Client: The target is histidinol-phosphatase from Bacillota, possibly a single domain of it: MLVDYHVHALAHGEYTYSKEWLNSFIDQALGKGIREMGFSEHDELISKVDLHTYEAVKIQRLREINLRLGIEVDYIPGQESRLKELVNGFEYDYTIGSVHFLDGWAFDHPDYRYEYSQRDIDAVYARYTEVLIDMIQSGLFDIVGHLDLVKIWGDRPRRKKSASYMQPVLNVIHQANMAVEINSAGLRKPVGELYPAFDLLKMMFARNIPITFGSDAHHPEQMGEGLKEAYVSAWSAGYRYMVTFIRHHKTLTPIQF

The starting nanobody is: DVQLVESGGGLVHPGGSLRLSCAASGRTFSTDAMGWFRQAPGKDREFVAAIISESGSTYYADSVQGRFTISRDNDKNSVYLQMNSLKPEDTAVYYCAAQVIYEDDDEYTEELYWGRGTQVTVSS

A model of the two together, with the target as the first chain:
Amino acid sequence: MLVDYHVHALAHGEYTYSKEWLNSFIDQALGKGIREMGFSEHDELISKVDLHTYEAVKIQRLREINLRLGIEVDYIPGQESRLKELVNGFEYDYTIGSVHFLDGWAFDHPDYRYEYSQRDIDAVYARYTEVLIDMIQSGLFDIVGHLDLVKIWGDRPRRKKSASYMQPVLNVIHQANMAVEINSAGLRKPVGELYPAFDLLKMMFARNIPITFGSDAHHPEQMGEGLKEAYVSAWSAGYRYMVTFIRHHKTLTPIQF
Amino acid sequence: DVQLVESGGGLVHPGGSLRLSCAASGRTFSTDAMGWFRQAPGKDREFVAAIISESGSTYYADSVQGRFTISRDNDKNSVYLQMNSLKPEDTAVYYCAAQVIYEDDDEYTEELYWGRGTQVTVSS
Repeated sequence: MLVDYHVHALAHGEYTYSKEWLNSFIDQALGKGIREMGFSEHDELISKVDLHTYEAVKIQRLREINLRLGIEVDYIPGQESRLKELVNGFEYDYTIGSVHFLDGWAFDHPDYRYEYSQRDIDAVYARYTEVLIDMIQSGLFDIVGHLDLVKIWGDRPRRKKSASYMQPVLNVIHQANMAVEINSAGLRKPVGELYPAFDLLKMMFARNIPITFGSDAHHPEQMGEGLKEAYVSAWSAGYRYMVTFIRHHKTLTPIQF
Repeated sequence: DVQLVESGGGLVHPGGSLRLSCAASGRTFSTDAMGWFRQAPGKDREFVAAIISESGSTYYADSVQGRFTISRDNDKNSVYLQMNSLKPEDTAVYYCAAQVIYEDDDEYTEELYWGRGTQVTVSS
């Protein structure tokens, strides 16, 4: 079985849910051998998620693909009560926790990329991993989104290796019994790499940290894009199983090309 | 094991009506949804209608919207399909389906059970 759990049919708000639009993502998934997928819209767009249309498409395509509903949540330290209400506002199949901000800085947005040159890169990595640890320990999420996103523009720490900053993060992920997505969007970014990097993926395997997969697609043509590389990376790291989700419950599922 | 038994199929003239029934029996589980699929000669099995067990929400294929009505009796673990304004293109074997979610030691799996089917023929 092949999976894509990180899909934005609403993108950044440009689109709406229609049967035709949702089916265009499903048709692309089927063409790439994906038989398990989920829509995971950005949390600020949740009011635009038409549950009736989602359920209609899910039932219509039930013989062909398993369709899930998740959410991608921007984790902001100190907002845990609001985020808890958000993730509990509906019985999602899974929740992706993502760090897109460092103390108000949208570090992965092209317009704010320039601040990397104005900051101590090791301090950026240290702060990123602190926020990740806070997110993981919040207990709000099923999946850690794009684990090493801080690398998106190609900037690397200078005093310690990235893996040294990330090691405490992996320990808390293991303790929290969370899954980590292998996200292929990094292949389309200046860094040109999967999230997470292969060395981190090997460290995750050694810790028995379960994995899933996401393309971070924002348009049907991007559905499943780069996931073949992600599946191969997981296999090369030693993984033979991923996890699939129904109403927050993980099931170990064989990776099958 | 869930067993699904359909009834109510038959021969009708165009514009006629039929009511299909499906009873679930055997080992009882919580069904997430029940519904109907159909398979015409030389075609693949296609979705017709479904009803969600908990919410009672109903969903229909575009080709039957406004003509067919799905309903359920939760006490009897049964669903019904009222088919009105039947057309020759509605001719098919109609299969009852039930989605069952199994919970075992905090893991969930989904299974889709099928009946044997009942023939509906719309012909002048």

How does it sit?

Consultant: Every structure and outcome here is a computed prediction, with nothing measured experimentally. Numbering runs sequentially along each chain. The binder's framework and CDR2 cover a target helix from His52 to Arg63. CDR3 lies along target Ile246 to Thr251, while binder Asp32 and Glu110 form salt bridges with target Arg247 and Arg68, respectively.

Client: Binder Tyr59 lies on that helix, Ile101 grazes target Arg247, and Tyr108 hydrogen-bonds to target His249 and Thr251. Does Y59W+I101V+Y108F impair binding?

Consultant: Yes, predicted binding falls sharply. No reliable pose emerges, so contacts cannot explain which swap matters.

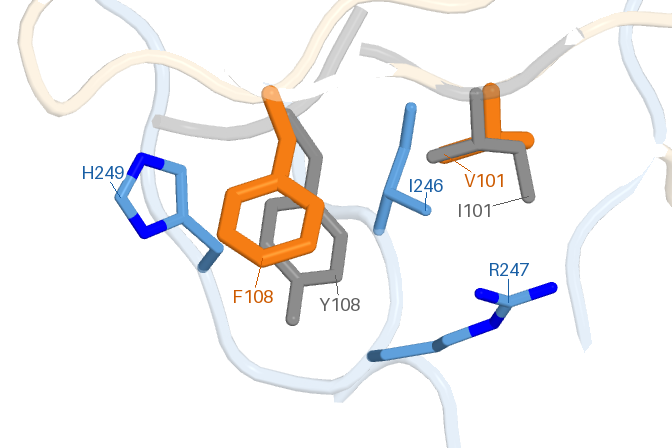
Y108F and I101V, old side chains gray and new ones orange, with target Ile246, Arg247 and His249 in blue. Each close-up shows one of several predicted models, with close polar atoms joined by dashes; a bond that most other predictions lack is treated as absent in the text.

Client: Consider S55T, where binder Ser55 makes no steady contact. Does it raise, lower or preserve binding?

Consultant: It roughly preserves predicted binding. Threonine finds no lasting partner either, and the start remains the running best.

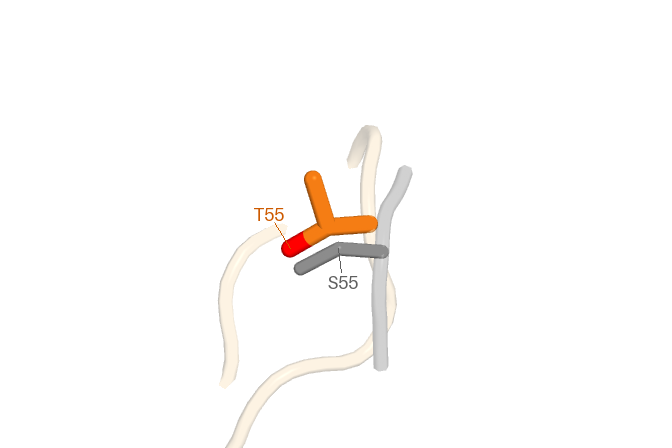
S55T, with no target residue near enough to draw.

Client: Binder Ser55 is unengaged, Gln99 brushes target Leu62, and Tyr108 rests against target Ile246, Arg247 and His249. Is S55T+Q99L+Y108L better, worse or a tie?

Consultant: Better in the prediction, and it becomes the running best. Binder Leu99 settles against target Leu62, while Leu108 keeps tyrosine's neighbours and its backbone hydrogen bond to target Thr251. Binder Glu110 gains a salt bridge to target Lys58, though Asp62 loses its bridge to target Lys19. The leucines plausibly suit these nonpolar spots, but neither is tested alone.

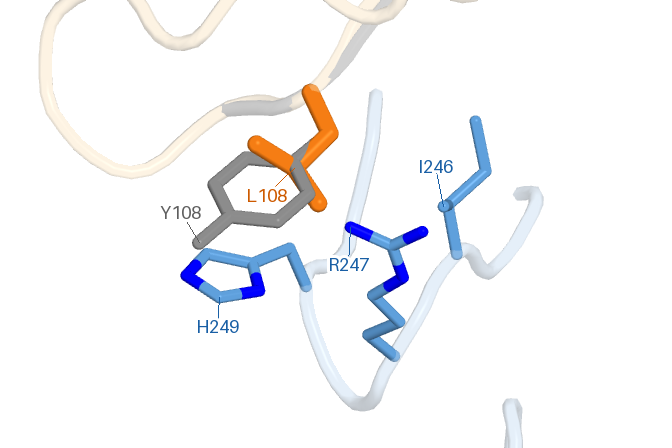
Y108L beside target Ile246, Arg247 and His249.

Client: Binder Ile52 touches target Glu55 and Ile59, Tyr59 hydrogen-bonds to that glutamate, and Glu107 meets target Thr251. Does I52L+Y59S+E107D impair binding?

Consultant: Yes, modelled binding is far weaker. Binder Ser59 reaches only target Ala56, and Leu108 loses its backbone bond. Removing the ring probably uncovers the helix, though the other swaps may contribute.

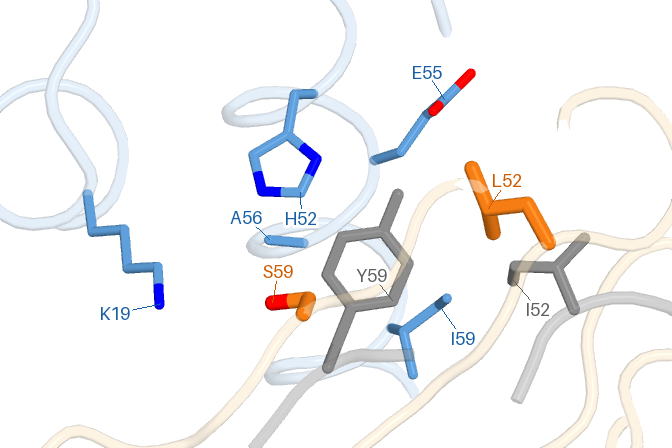
Y59S and I52L with target His52, Glu55, Ala56 and Ile59.

Client: Consider A33S+I52V+E103G. Binder Ile52 leans on target Ile59, which Ala33 just reaches, and Glu103 skims target His249. Which way does binding go?

Consultant: Steeply down, as computed. Binder Val52 hardly reaches the helix, Ser33 and Gly103 lack steady contacts, and Tyr59 and Asp32 lose their bonds to the target. Shorter side chains may loosen the fit.

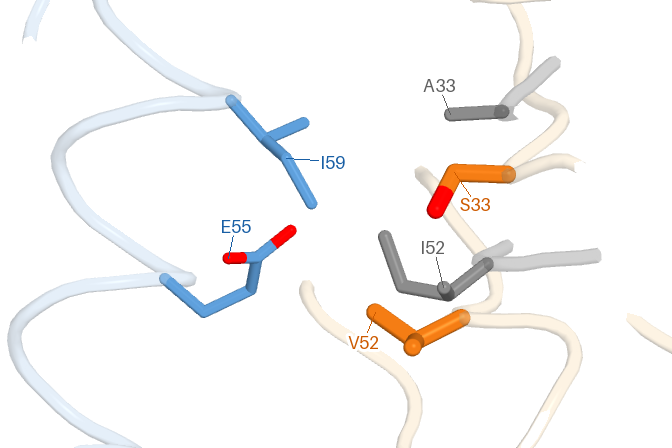
I52V and A33S near target Glu55 and Ile59.

Client: Binder Ala33 grazes target Ile59, Tyr59 bonds to target Glu55, and Glu107 touches target Thr251. How would you tag A33M+Y59F+E107N: better, worse or tie?

Consultant: Worse, by prediction. Binder Phe59 still covers the helix but lacks the hydrogen-bonding hydroxyl, and Ile52 loses target Ile59. Either loss could matter.

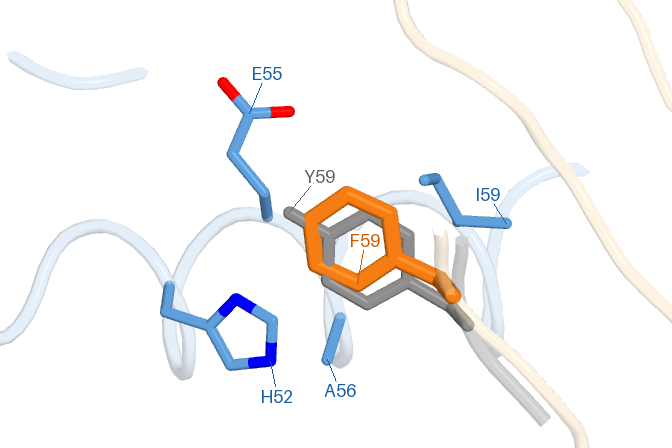
Y59F with target His52, Glu55, Ala56 and Ile59.

Client: Binder Glu103 only brushes target His249. Does E103R impair binding?

Consultant: Yes, predicted binding drops. Arginine makes the same glancing contact, so the contacts leave the cost of this charge reversal unexplained.

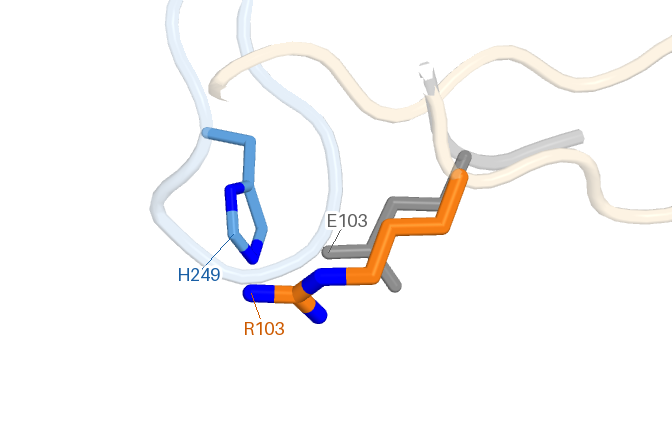
E103R near target His249.

Client: Consider D32Y, where binder Asp32 pairs with target Arg247. Does binding rise, fall or hold?

Consultant: It is predicted to rise, making this the running best. Binder Tyr32 gives up the salt bridge to lie against target Lys58. Elsewhere, binder Asp44 pairs with target Arg63 and Glu110 touches target Ile246. A ring along lysine's hydrocarbon stem may be worth more than a charge pair competing with water.

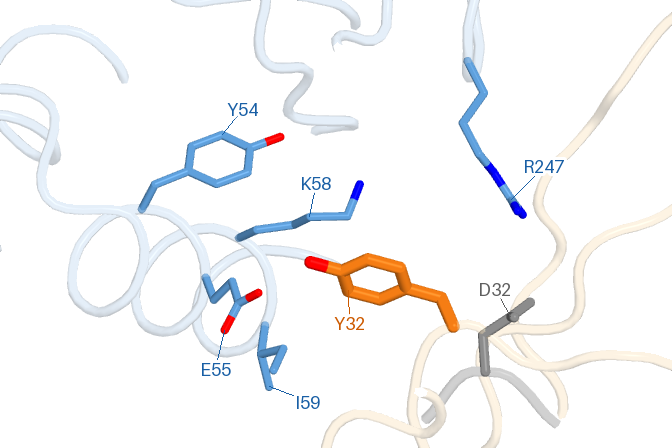
D32Y among target Tyr54, Glu55, Lys58, Ile59 and Arg247.

Client: Binder Ser53 has no steady partner, Ser57 grazes target Glu55, and Glu103 skims target His249. Better, worse or tie for S53W+S57N+E103R?

Consultant: Better, as modelled, and all three swaps join the running best. Binder Asn57 hydrogen-bonds to target Glu55, while Trp53 and Arg103 add no contacts. An amide donating to a carboxylate is a plausible cause, especially as E103R alone fares worse, but this step doesn't isolate it.

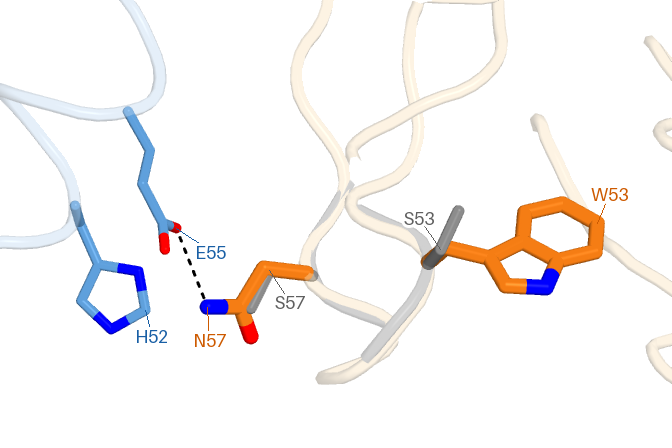
S57N and S53W with target His52 and Glu55.

Client: Binder Leu108 touches target Ile246 and His249, its backbone bonded to target Thr251. Does L108P impair binding?

Consultant: Yes, the predicted loss is large. Binder Pro108 retains only target His249, and Glu107 loses its bond to the backbone of target Leu252. Proline is rigid and has no amide hydrogen, so it probably disrupts pairing with this strand.

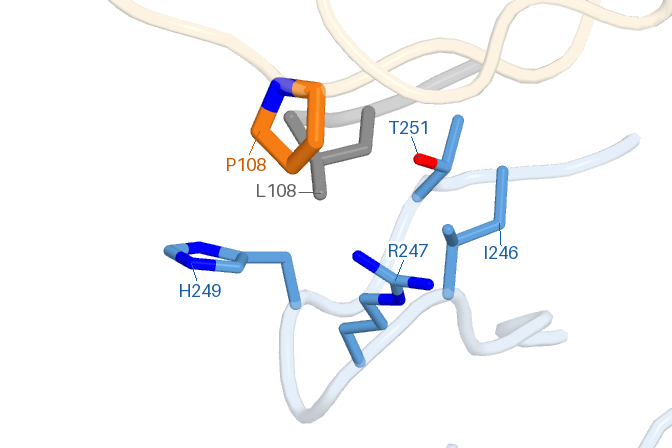
L108P beside target Ile246, Arg247, His249 and Thr251.

Client: Consider E54Q+Y59L+E110P. Binder Glu54 brushes target Arg247, Tyr59 bonds to target His52 and Glu55, and Glu110 bridges target Lys58 and Arg68. What happens to binding?

Consultant: It falls heavily in the prediction. Binder Gln54 gains a hydrogen bond to target Arg247, but Leu59 loses tyrosine's bonds and Pro110 disengages. Those losses likely outweigh the gain.

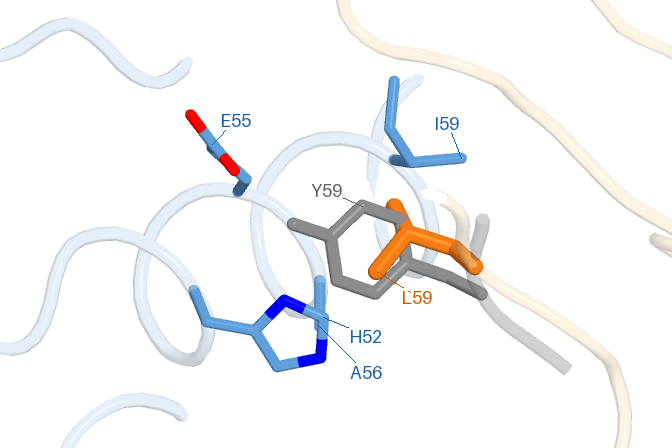
Y59L with target His52, Glu55, Ala56 and Ile59.

Client: And E110P alone, replacing that same bridging glutamate: better, worse or tie?

Consultant: Far worse, as computed. Binder Pro110 touches target Ile246 but forms neither salt bridge. The missing charge is the likely cause, perhaps along with a stiffened loop.

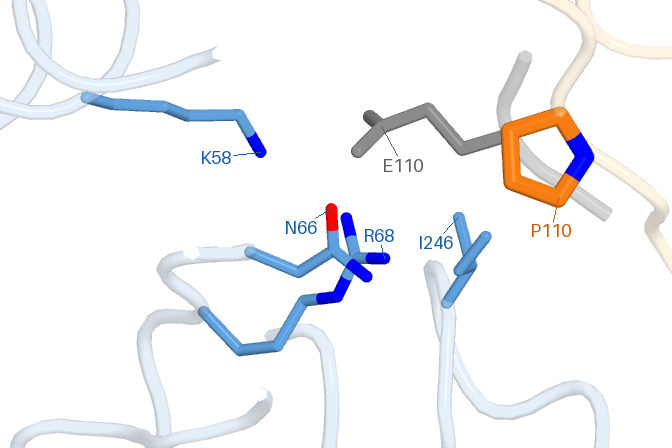
E110P among target Lys58, Asn66, Arg68 and Ile246.

Client: Binder Leu108 sits against target Ile246 and His249. Does L108V impair binding?

Consultant: Yes, binding is expected to weaken. Valine keeps leucine's contacts, but binder Asp106 and Glu107 lose their hydrogen bonds to the target. Branching close to the backbone may shift the loop.

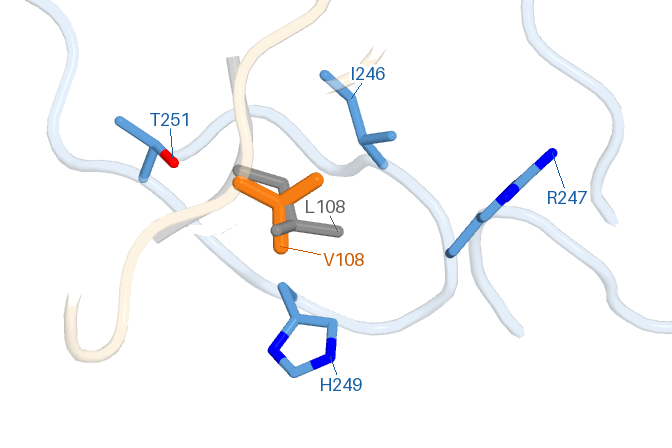
L108V beside target Ile246, Arg247, His249 and Thr251.

Client: Consider Y32F+Y59R+E110N. Binder Tyr32 covers target Lys58 and Ile59, Tyr59 bonds to the helix, and Glu110 holds its salt bridges. Is binding raised, lowered or preserved?

Consultant: Greatly lowered, by prediction. With no dependable pose, I can only suspect that losing the ring at binder position 59 and the charge at 110 matters.

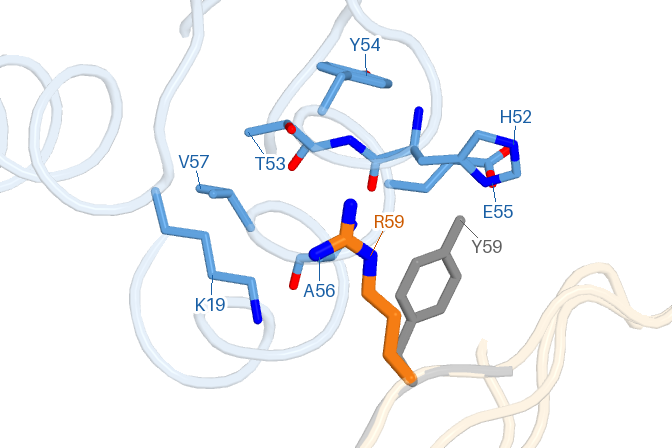
Y59R laid onto the earlier design's pose, with target Lys19 and His52 through Val57.

Client: Binder Ile52 rests on target Glu55 and Ile59. Which tag fits I52N: better, worse or tie?

Consultant: A predicted tie, so isoleucine stays. Binder Asn52 and Tyr32 gain hydrogen bonds to target Glu55, while binder Asn57, Tyr59 and Glu107 each lose a bond. The changes seem to cancel.

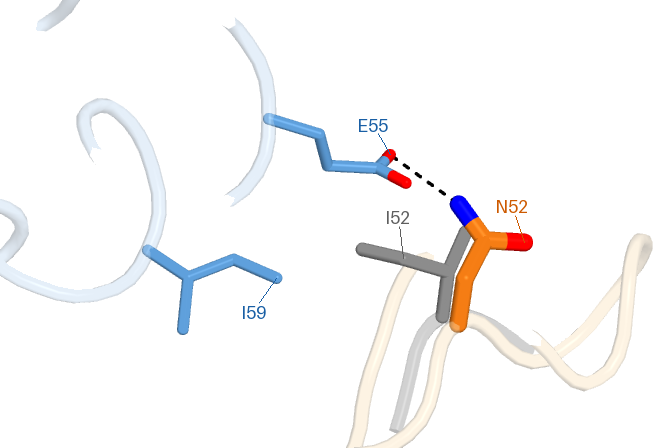
I52N near target Glu55 and Ile59.

Client: Binder Glu54 grazes target Arg247, Tyr59 bonds to target His52 and Glu55, and Leu108 lines the strand. Does E54D+Y59F+L108I impair binding?

Consultant: Yes, modelled binding declines. Binder Asp54 gains a salt bridge to target Arg247 and Ile108 keeps leucine's contacts, but Phe59 loses the hydrogen bonds, and framework Phe37 and Phe47 lose helix contacts. The missing hydroxyl is again a suspect, though never isolated.

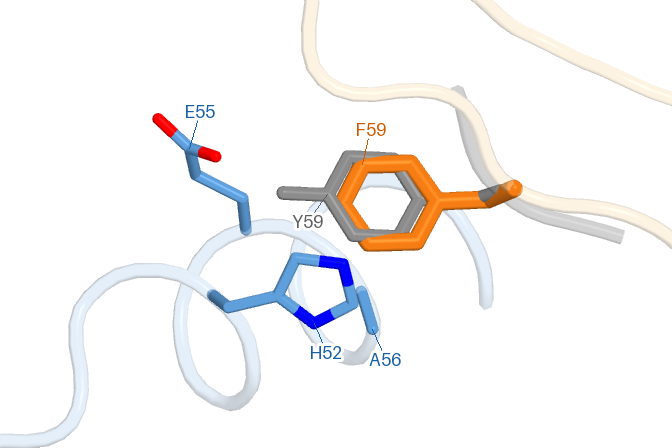
Y59F with target His52, Glu55 and Ala56.

Client: Which design comes out best overall?

Consultant: The one carrying D32Y+S53W+S55T+S57N+Q99L+E103R+Y108L, predicted to bind far better than the start, with a confidently modelled interface: DVQLVESGGGLVHPGGSLRLSCAASGRTFSTYAMGWFRQAPGKDREFVAAIIWETGNTYYADSVQGRFTISRDNDKNSVYLQMNSLKPEDTAVYYCAALVIYRDDDELTEELYWGRGTQVTVSS

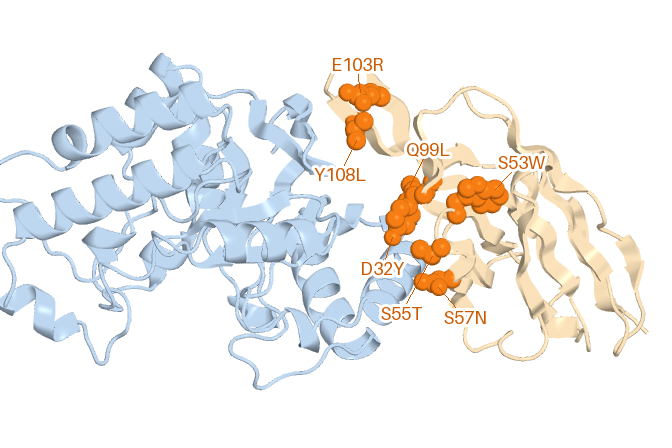
The final complex, target pale blue and binder pale orange, with side chains that differ from the start as orange spheres.

Client: So what does this target want from a binder?

Consultant: The predictions favor nonpolar cover over target Ile59, Leu62 and the stems of Lys58 and Arg63, supplied by binder Tyr32, Phe37, Phe47, Ile52, Leu112 and Trp114. They favor hydrogen-bond donors around target Glu55, here binder Asn57 and Tyr59, with asparagine also tolerated at binder position 52. In CDR3, they favor leucine at 108, its backbone bonded to target Thr251, and glutamate at 110, pairing with target Lys58 and Arg68.

They argue against proline at binder positions 108 and 110, and against valine at 108. Every step replacing binder Tyr59 also fares worse, although always alongside other swaps, so keeping both its ring and its hydroxyl is the safer choice.